User: Which surface of the toxin CcdB, from Sphingomonadales, does this nanobody cover?

Target: MAQFDVFRLDADTMVVDVQSDFHEGLRSRLTVPVQEVDVAGHRAKTRLNPIVVMNGQNFVVMTEWAASVPDGLLRQPVGSLADHRDVIIGAFDMLLTGF

Starting nanobody: QVQLVESGGGSVQAGGSLRLSCAASGNTSSLNAMGWFRQGPGKEREGVASILTKLGYTYYTDSVKGRFTISQDNAKNTIYLQMNSLKPEDTAMYFCAGISNPYLNPKSDRSFAYWGRGTQVTVSS

Co-folded model of the target and the binder:
């Protein structure tokens, strides 16, 4: 269980844990939904909703839809987005400050 | 509370085209995604195409890629399905559907809380 671990909460829901490991004693984790996308199409790219890669697949990070989930729901990560830490943190900087 | 109304269904010969429309009304600002599902005779309902309404990312089932295009007009709270190169196996009742929960997968029919009554598409050989 580490920051940027990705979990499938059920058949239809994938989230990334964005809460710092410094705060692992809390009973909840801040999570962000990720949606698999095909980037061959044209759409606006934004700092708020970055494209990341996990296991050879592209995902959009739905930063503004971040929510807390009970830590008991975060079992058996299916991957990690730790390699995209800076872009994910940057998305939260954009959400929180506009920079 | 969102209402969805489909239109544009009908009968065409194989190789023809149709354009479906789905107008959303009510609390439409709560929608995160909209999509098209279909159910053929004796078959389970299957996803056809969906769109994340704010970001514009689209999803298609493999059997329609290259033939069908989902699009939206946000000013009218409407999505469209342009169906080209129609085949008899595309014959089905086509349903418009919507998601308000941003955590849910737009490819899965279980994610969709709002459903239209459907419009029939019949493709004859």
């Amino acid at each position: 269980m580490a920051q940027f671990d990705v979990f499938r909460l059920d058949a239809d829901t994938m989230v990334v844990d964005v809460q710092s490991d410094f705060h692992e004693g809390l009973r909840s984790r801040l999570t962000v939904p990720v949606q698999e996308v095909d980037v061959a199409g044209h759409r606006a790219k934004t700092r708020l909703n970055p494209i990341v890669v996990m296991n050879g697949q592209n995902f959009v990070v739905m930063t503004e839809w971040a929510a807390s989930v009970p830590d008991g729901l975060l079992r058996q990560p299916v991957g990690s987005l730790a390699d995209h830490r800076d872009v994910i943190i940057g998305a939260f900087d954009m959400l929180l400050t506009g920079f | 509370q969102v209402q969805l109304v489909e239109s544009g269904g009908g009968s065409v010969q194989a190789g023809g085209s149709l354009r479906l429309s789905c107008a959303a009304s009510g609390n439409t600002s709560s929608l995160n995604a909209m999509g098209w599902f279909r159910q053929g005779p004796g078959k389970e309902r299957e996803g056809v195409a969906s769109i994340l309404t704010k970001l514009g990312y689209t999803y298609y089932t493999d059997s329609v890629k290259g033939r069908f295009t989902i699009s939206q007009d946000n000013a009218k709270n409407t999505i469209y399905l342009q169906m080209n190169s129609l085949k008899p196996e595309d014959t089905a009742m086509y349903f418009c559907a919507g998601i308000s929960n941003p955590y849910l997968n737009p490819k899965s029919d279980r994610s969709f809380a709002y459903w239209g009554r459907g419009t029939q598409v019949t493709v004859s050989s």

Model: It covers several strands and their adjoining loops. Numbering each chain sequentially, with no antibody scheme, the binder's CDR2 lies against target V37, I51, V60 and M62. Its CDR3 meets a largely nonpolar patch around target V15, P33, W65 and A67, along with the polar D12 and Q35. All structures and effects here come from computation rather than experiment.

User: Each step mutates the baseline, the best design so far. What does N105→T in CDR3 do?

Model: It is expected to enhance affinity, and joins the baseline. Both residues rest against target D12 and share a backbone hydrogen bond with it, while binder Y103 loses one to target T13. The contacts leave the gain unexplained.

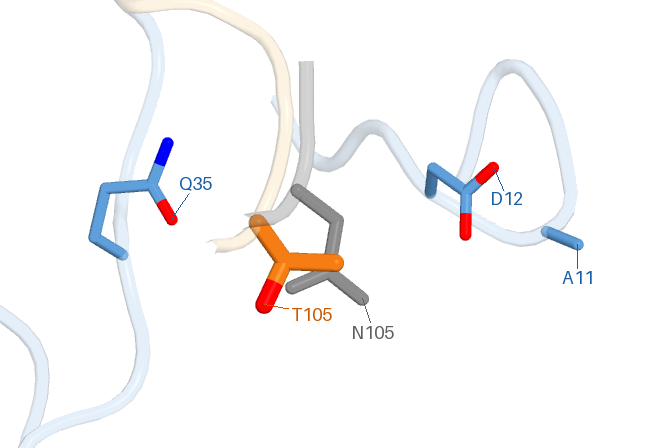
N105→T beside target A11, D12 and Q35, with the old side chain gray, the new one orange and target residues blue. Each close-up shows one of several predicted models, with close polar atoms joined by dashes; some don't hold up in repeat predictions, and the text doesn't count them.

User: And Y57→N in CDR2?

Model: A large reduction in affinity is expected. Tyrosine lies against target V37, R43, I51 and V60, whereas the variant cannot be placed reliably. Asparagine is probably too small and polar to cover that mostly hydrophobic surface.

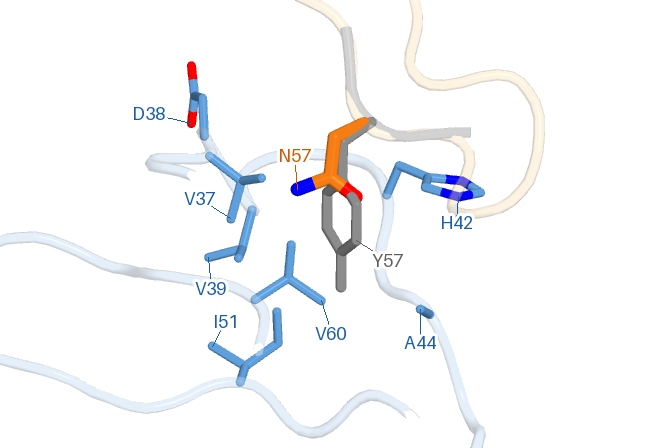
Y57→N, laid onto the earlier design's pose, near target V37, I51 and V60.

User: What about L104→K with P106→I, both in CDR3?

Model: The pair is expected to enhance affinity greatly, so both mutations are carried forward. K104 keeps leucine's backbone hydrogen bond to target Q35 and adds a salt bridge to target D10. I106 hydrogen-bonds to Q35 through its backbone, where proline, which lacks an amide hydrogen, only grazed it. Binder T58 and Y60 also gain bonds to target D38, though binder Y59 loses one to target E36. Charge pairing and the freed amide may both help.

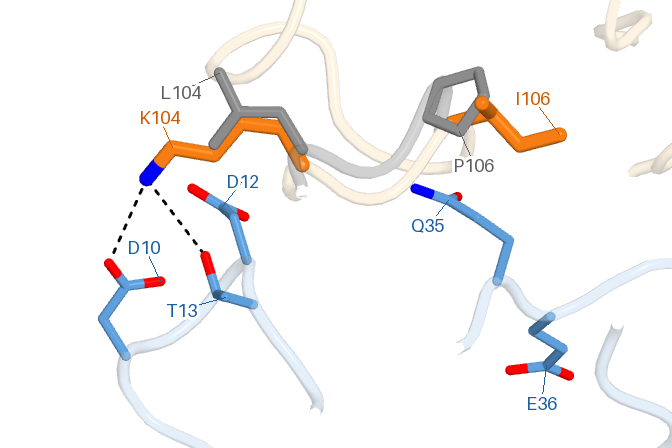
L104→K and P106→I near target D10, Q35 and E36.

User: How do P102→R and Y103→F fare in that loop?

Model: They are expected to reduce affinity sharply. Proline touches target W65 and bonds to Q35 through its backbone, but arginine finds no stable partner. F103 loses tyrosine's contacts with target T13, V15 and W65, lying instead against P33, V34, Q35 and M62. The loop seems to slip, though either mutation could be responsible.

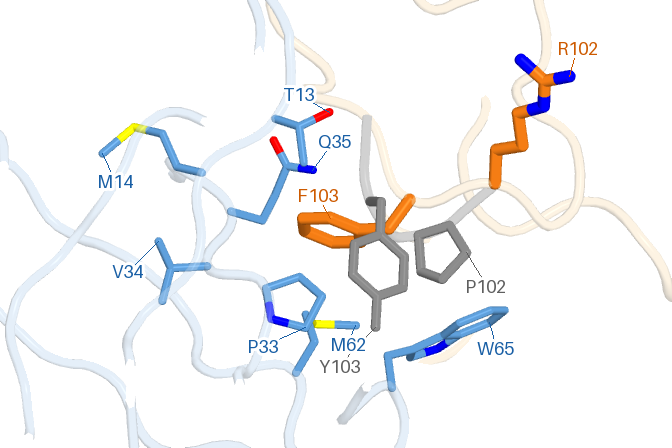
P102→R and Y103→F among target P33, Q35, M62 and W65.

User: What happens with Y57→K?

Model: Affinity is expected to fall a long way. Lysine still reaches target V37, I51 and V60, but gives up V39 and K45, and its hydrogen bond moves from the backbone of K45 to that of A44. A flexible, charged chain probably covers this surface less well than a ring.

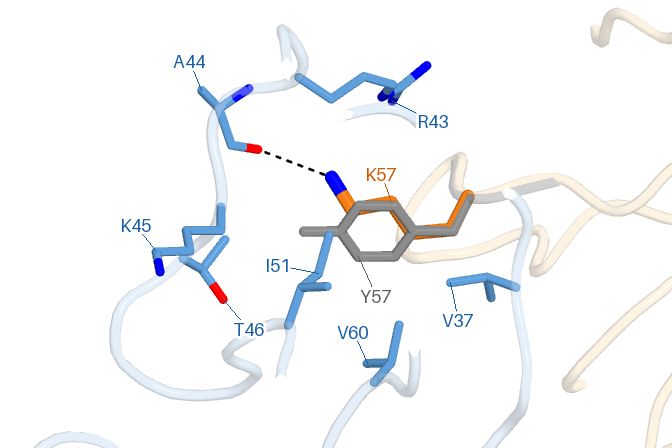
Y57→K near target V37, A44, K45, I51 and V60.

User: And N32→M in CDR1 with K107→Y in CDR3?

Model: This step is expected to reduce affinity. Binder position 32 only skims the target with either residue. K107 forms a salt bridge with target E36, which the neutral tyrosine scarcely reaches. Losing that charge pair is the likelier cause, though it is not isolated.

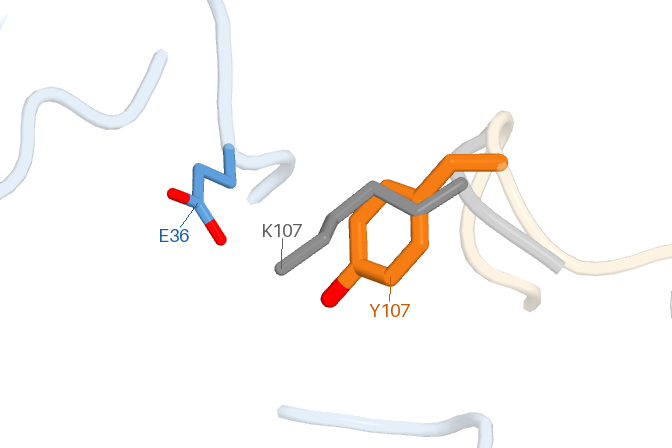
K107→Y beside target E36.

User: What does P102→F do alone?

Model: Reduced affinity is expected. Phenylalanine keeps the backbone bond to target Q35 and the contact with W65, and adds packing against Q35 and M62. However, binder Y103 trades its hydrogen bond to target W65 for one to T31. Proline's rigidity may shape the loop in a way that extra bulk cannot replace.

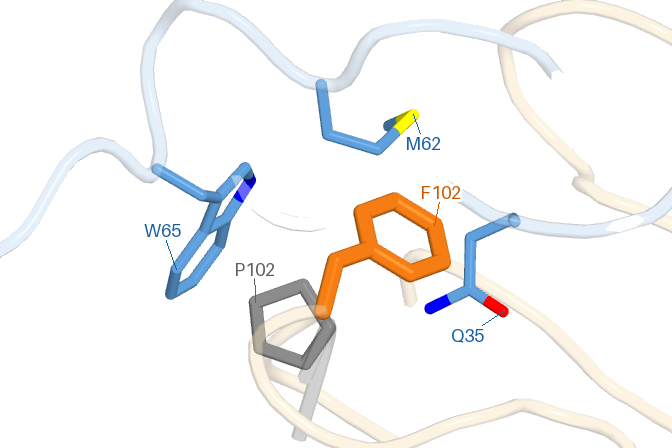
P102→F among target Q35, M62 and W65.

User: How about T105→Q with I106→L?

Model: Together they are expected to lower affinity. Q105 retains threonine's contacts with target D12 and adds hydrogen bonds to the backbone of target V34 and E36. Yet L106 loses the bond to target Q35, and binder K107 stops packing against E36. The new bonds apparently fail to compensate.

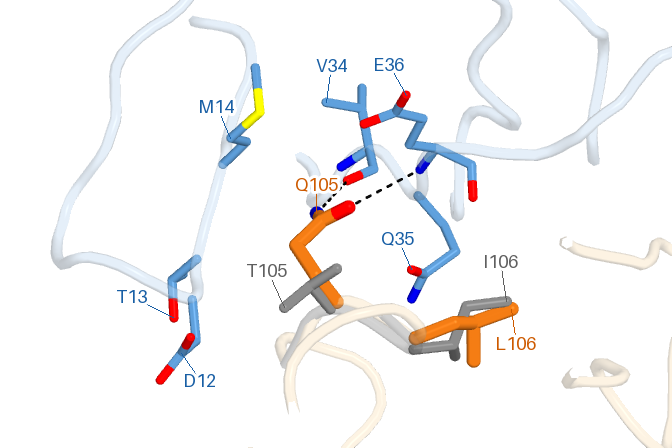
T105→Q and I106→L near target D12, V34, Q35 and E36.

User: And Y103→L with I106→N?

Model: The expected result is a steep reduction in affinity. In the baseline, Y103 covers target T13, V15, P33 and W65, and I106 bonds to Q35. The variant has no dependable pose to compare. Removing the ring may underfill the nonpolar patch, but asparagine could contribute too.

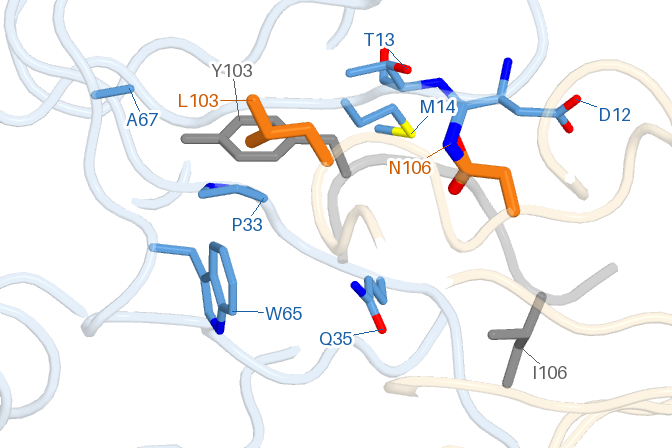
Y103→L and I106→N near target T13, P33, Q35 and W65.

User: What if L55→G in CDR2 accompanies Y103→F?

Model: That is expected to reduce affinity greatly. Glycine gives up leucine's packing against target N49 and M62 and merely brushes R43. F103 touches target T13, P33 and A67 but loses V15 and W65, and has no hydroxyl to bond with the W65 backbone. Both losses plausibly matter.

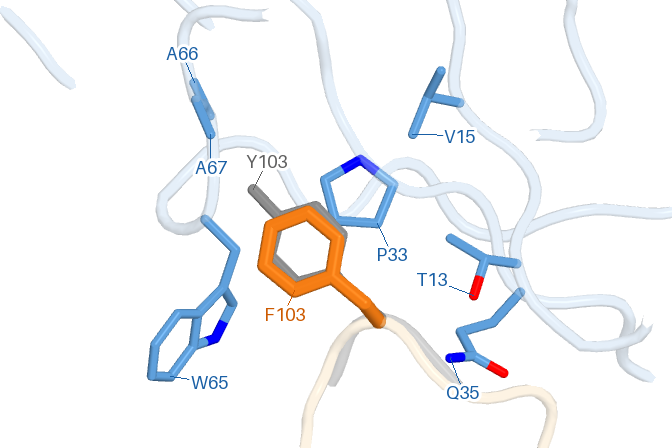
Y103→F near target T13, V15, P33, W65 and A67.

User: What comes of K104→S with K107→Y?

Model: Affinity is expected to drop markedly. S104 keeps the backbone bond to target Q35 and Y107 leans on target E36, but the salt bridges to D10 and E36 both disappear. This suggests that these acidic residues favor positively charged partners.

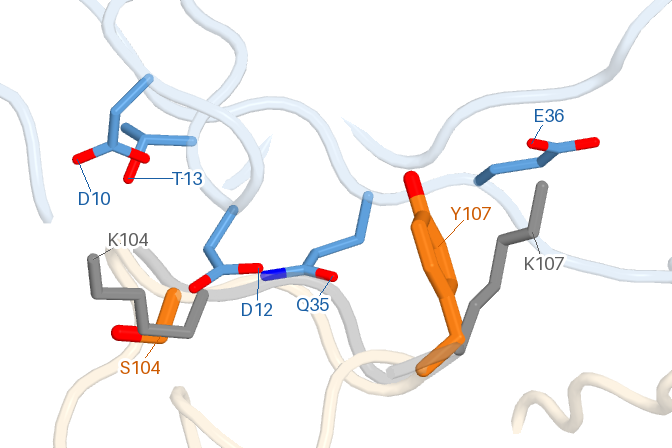
K104→S and K107→Y near target D10, Q35 and E36.

User: And S111→R in CDR3?

Model: It is expected to reduce affinity. Serine hardly meets target D12, while arginine packs against it and forms a salt bridge, so the contacts do not explain the result. Possibly D12, already paired with binder R110 in the starting design, has little to offer another arginine.

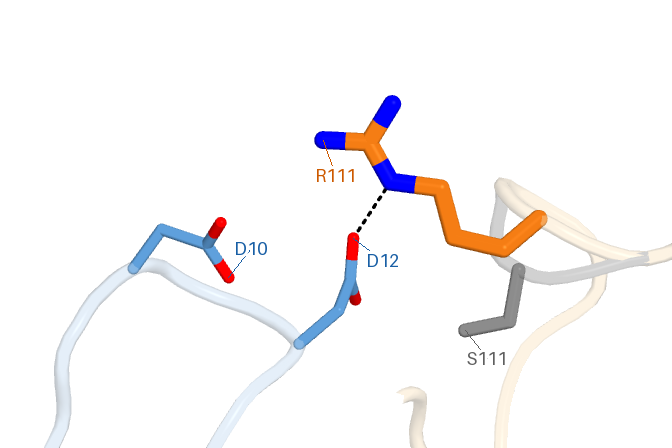
S111→R beside target D10 and D12.

User: How do I99→L and Y103→W, both in CDR3, compare with the baseline?

Model: Enhanced affinity is expected, and both enter the baseline. Neither residue at binder position 99 makes a lasting target contact. W103 still covers target T13, V15 and P33 and bonds to the W65 backbone. It no longer packs against W65, but reaches A67 and V69. The larger ring probably fills the patch better, although an indirect effect of L99 cannot be excluded.

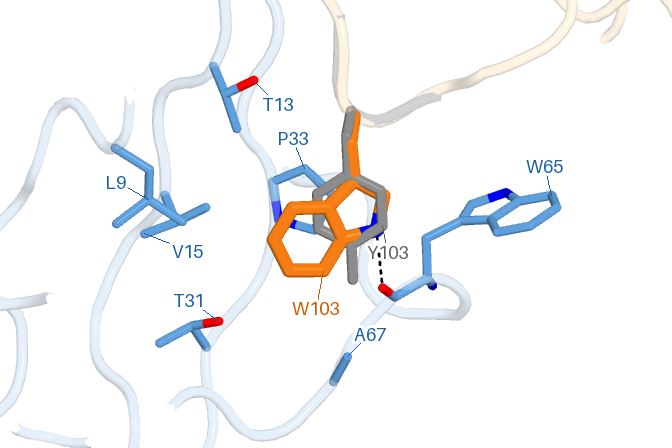
Y103→W among target T13, V15, P33, W65 and A67.

User: What about W103→F with T105→G?

Model: These are expected to reduce affinity. F103 gains a backbone bond to target T13, but loses V69 and the bond to W65 that tryptophan's ring NH can supply. G105 keeps its backbone bond with target D12 but no longer packs against it. Thinner coverage at either site could account for the decline.

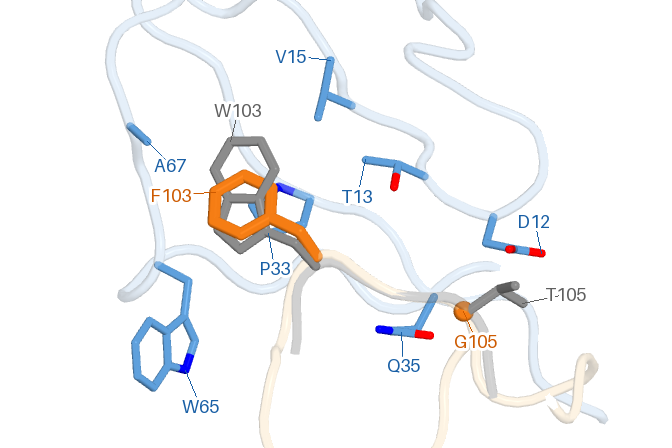
W103→F and T105→G near target D12, T13, V15 and W65.

User: And L52→M with L55→V in CDR2?

Model: A reduction in affinity is expected here. M52 extends leucine's contact with target Q35 to V37 and V60. The shorter V55, though, loses the packing against target N49 and M62, only grazing N49 and K45. That loss may outweigh methionine's added reach.

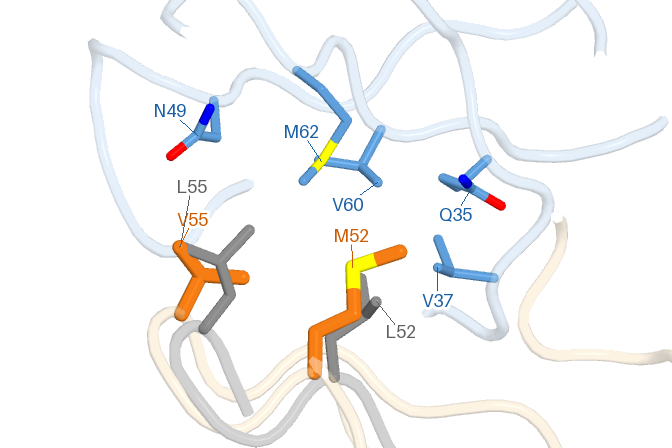
L52→M and L55→V near target Q35, V37, N49, V60 and M62.

User: What do T105→L and I106→G do?

Model: They are expected to reduce affinity substantially. L105 contacts target D12 as threonine does, but G106 loses the bond to target Q35, and binder R110 stops packing against D12. Glycine may make the loop too flexible, though leucine's share is unknown.

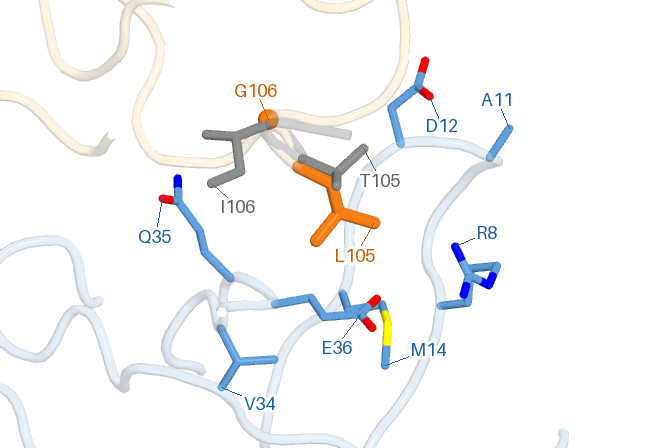
T105→L and I106→G near target D12, Q35 and E36.

User: And Y57→K combined with I106→T?

Model: This combination is expected to reduce affinity. K57 keeps target V37, I51 and V60 but loses tyrosine's contact with R43, while T106 preserves the backbone bond to target Q35. Lysine is the likelier cause, since it fares poorly alone on an earlier baseline.

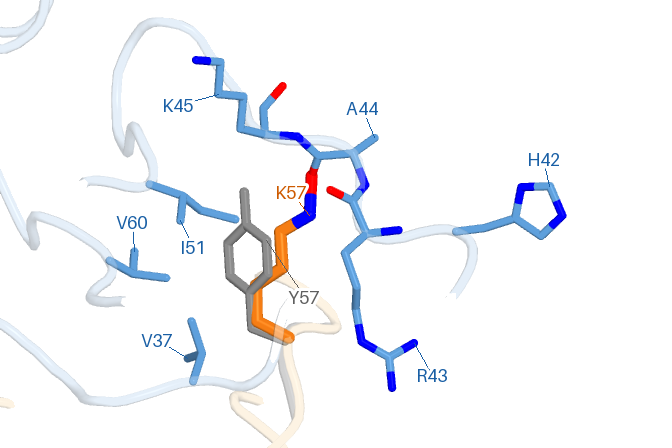
Y57→K near target V37, R43, I51 and V60.

User: Which design comes out best overall?

Model: The one carrying I99→L, Y103→W, L104→K, N105→T and P106→I. It is expected to have greatly enhanced affinity over the start, and its interface is predicted with confidence.

Final nanobody: QVQLVESGGGSVQAGGSLRLSCAASGNTSSLNAMGWFRQGPGKEREGVASILTKLGYTYYTDSVKGRFTISQDNAKNTIYLQMNSLKPEDTAMYFCAGLSNPWKTIKSDRSFAYWGRGTQVTVSS

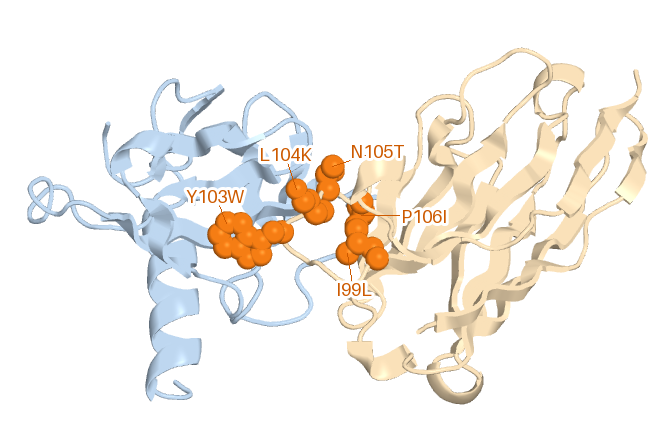
The final complex, with the target pale blue, the binder pale orange and side chains that differ from the start as orange spheres.

User: What does this target want from a binder?

Model: The predictions favor an aromatic residue on each hydrophobic patch. Binder Y57 covers target V37, I51 and V60, with L55 nearby on N49 and M62. Binder position 103 suits a large ring that can donate a hydrogen bond, as tryptophan does in spanning target V15, P33, A67 and V69 while bonding to W65.

They also favor well-placed positive charges: binder K104 at target D10, K107 at E36 and R110 at D12. Backbone bonds tie CDR3 to target Q35 and D12, with proline preferred at binder position 102, threonine at 105 and isoleucine at 106. Some of these preferences rest on paired mutations and are less certain.

The predictions argue against asparagine or lysine at binder position 57, smaller side chains at 55 or 103, glycine at 105 or 106, and removing the CDR3 lysines. Extra contacts alone are a poor guide, since F102 and R111 both add some yet are expected to reduce affinity.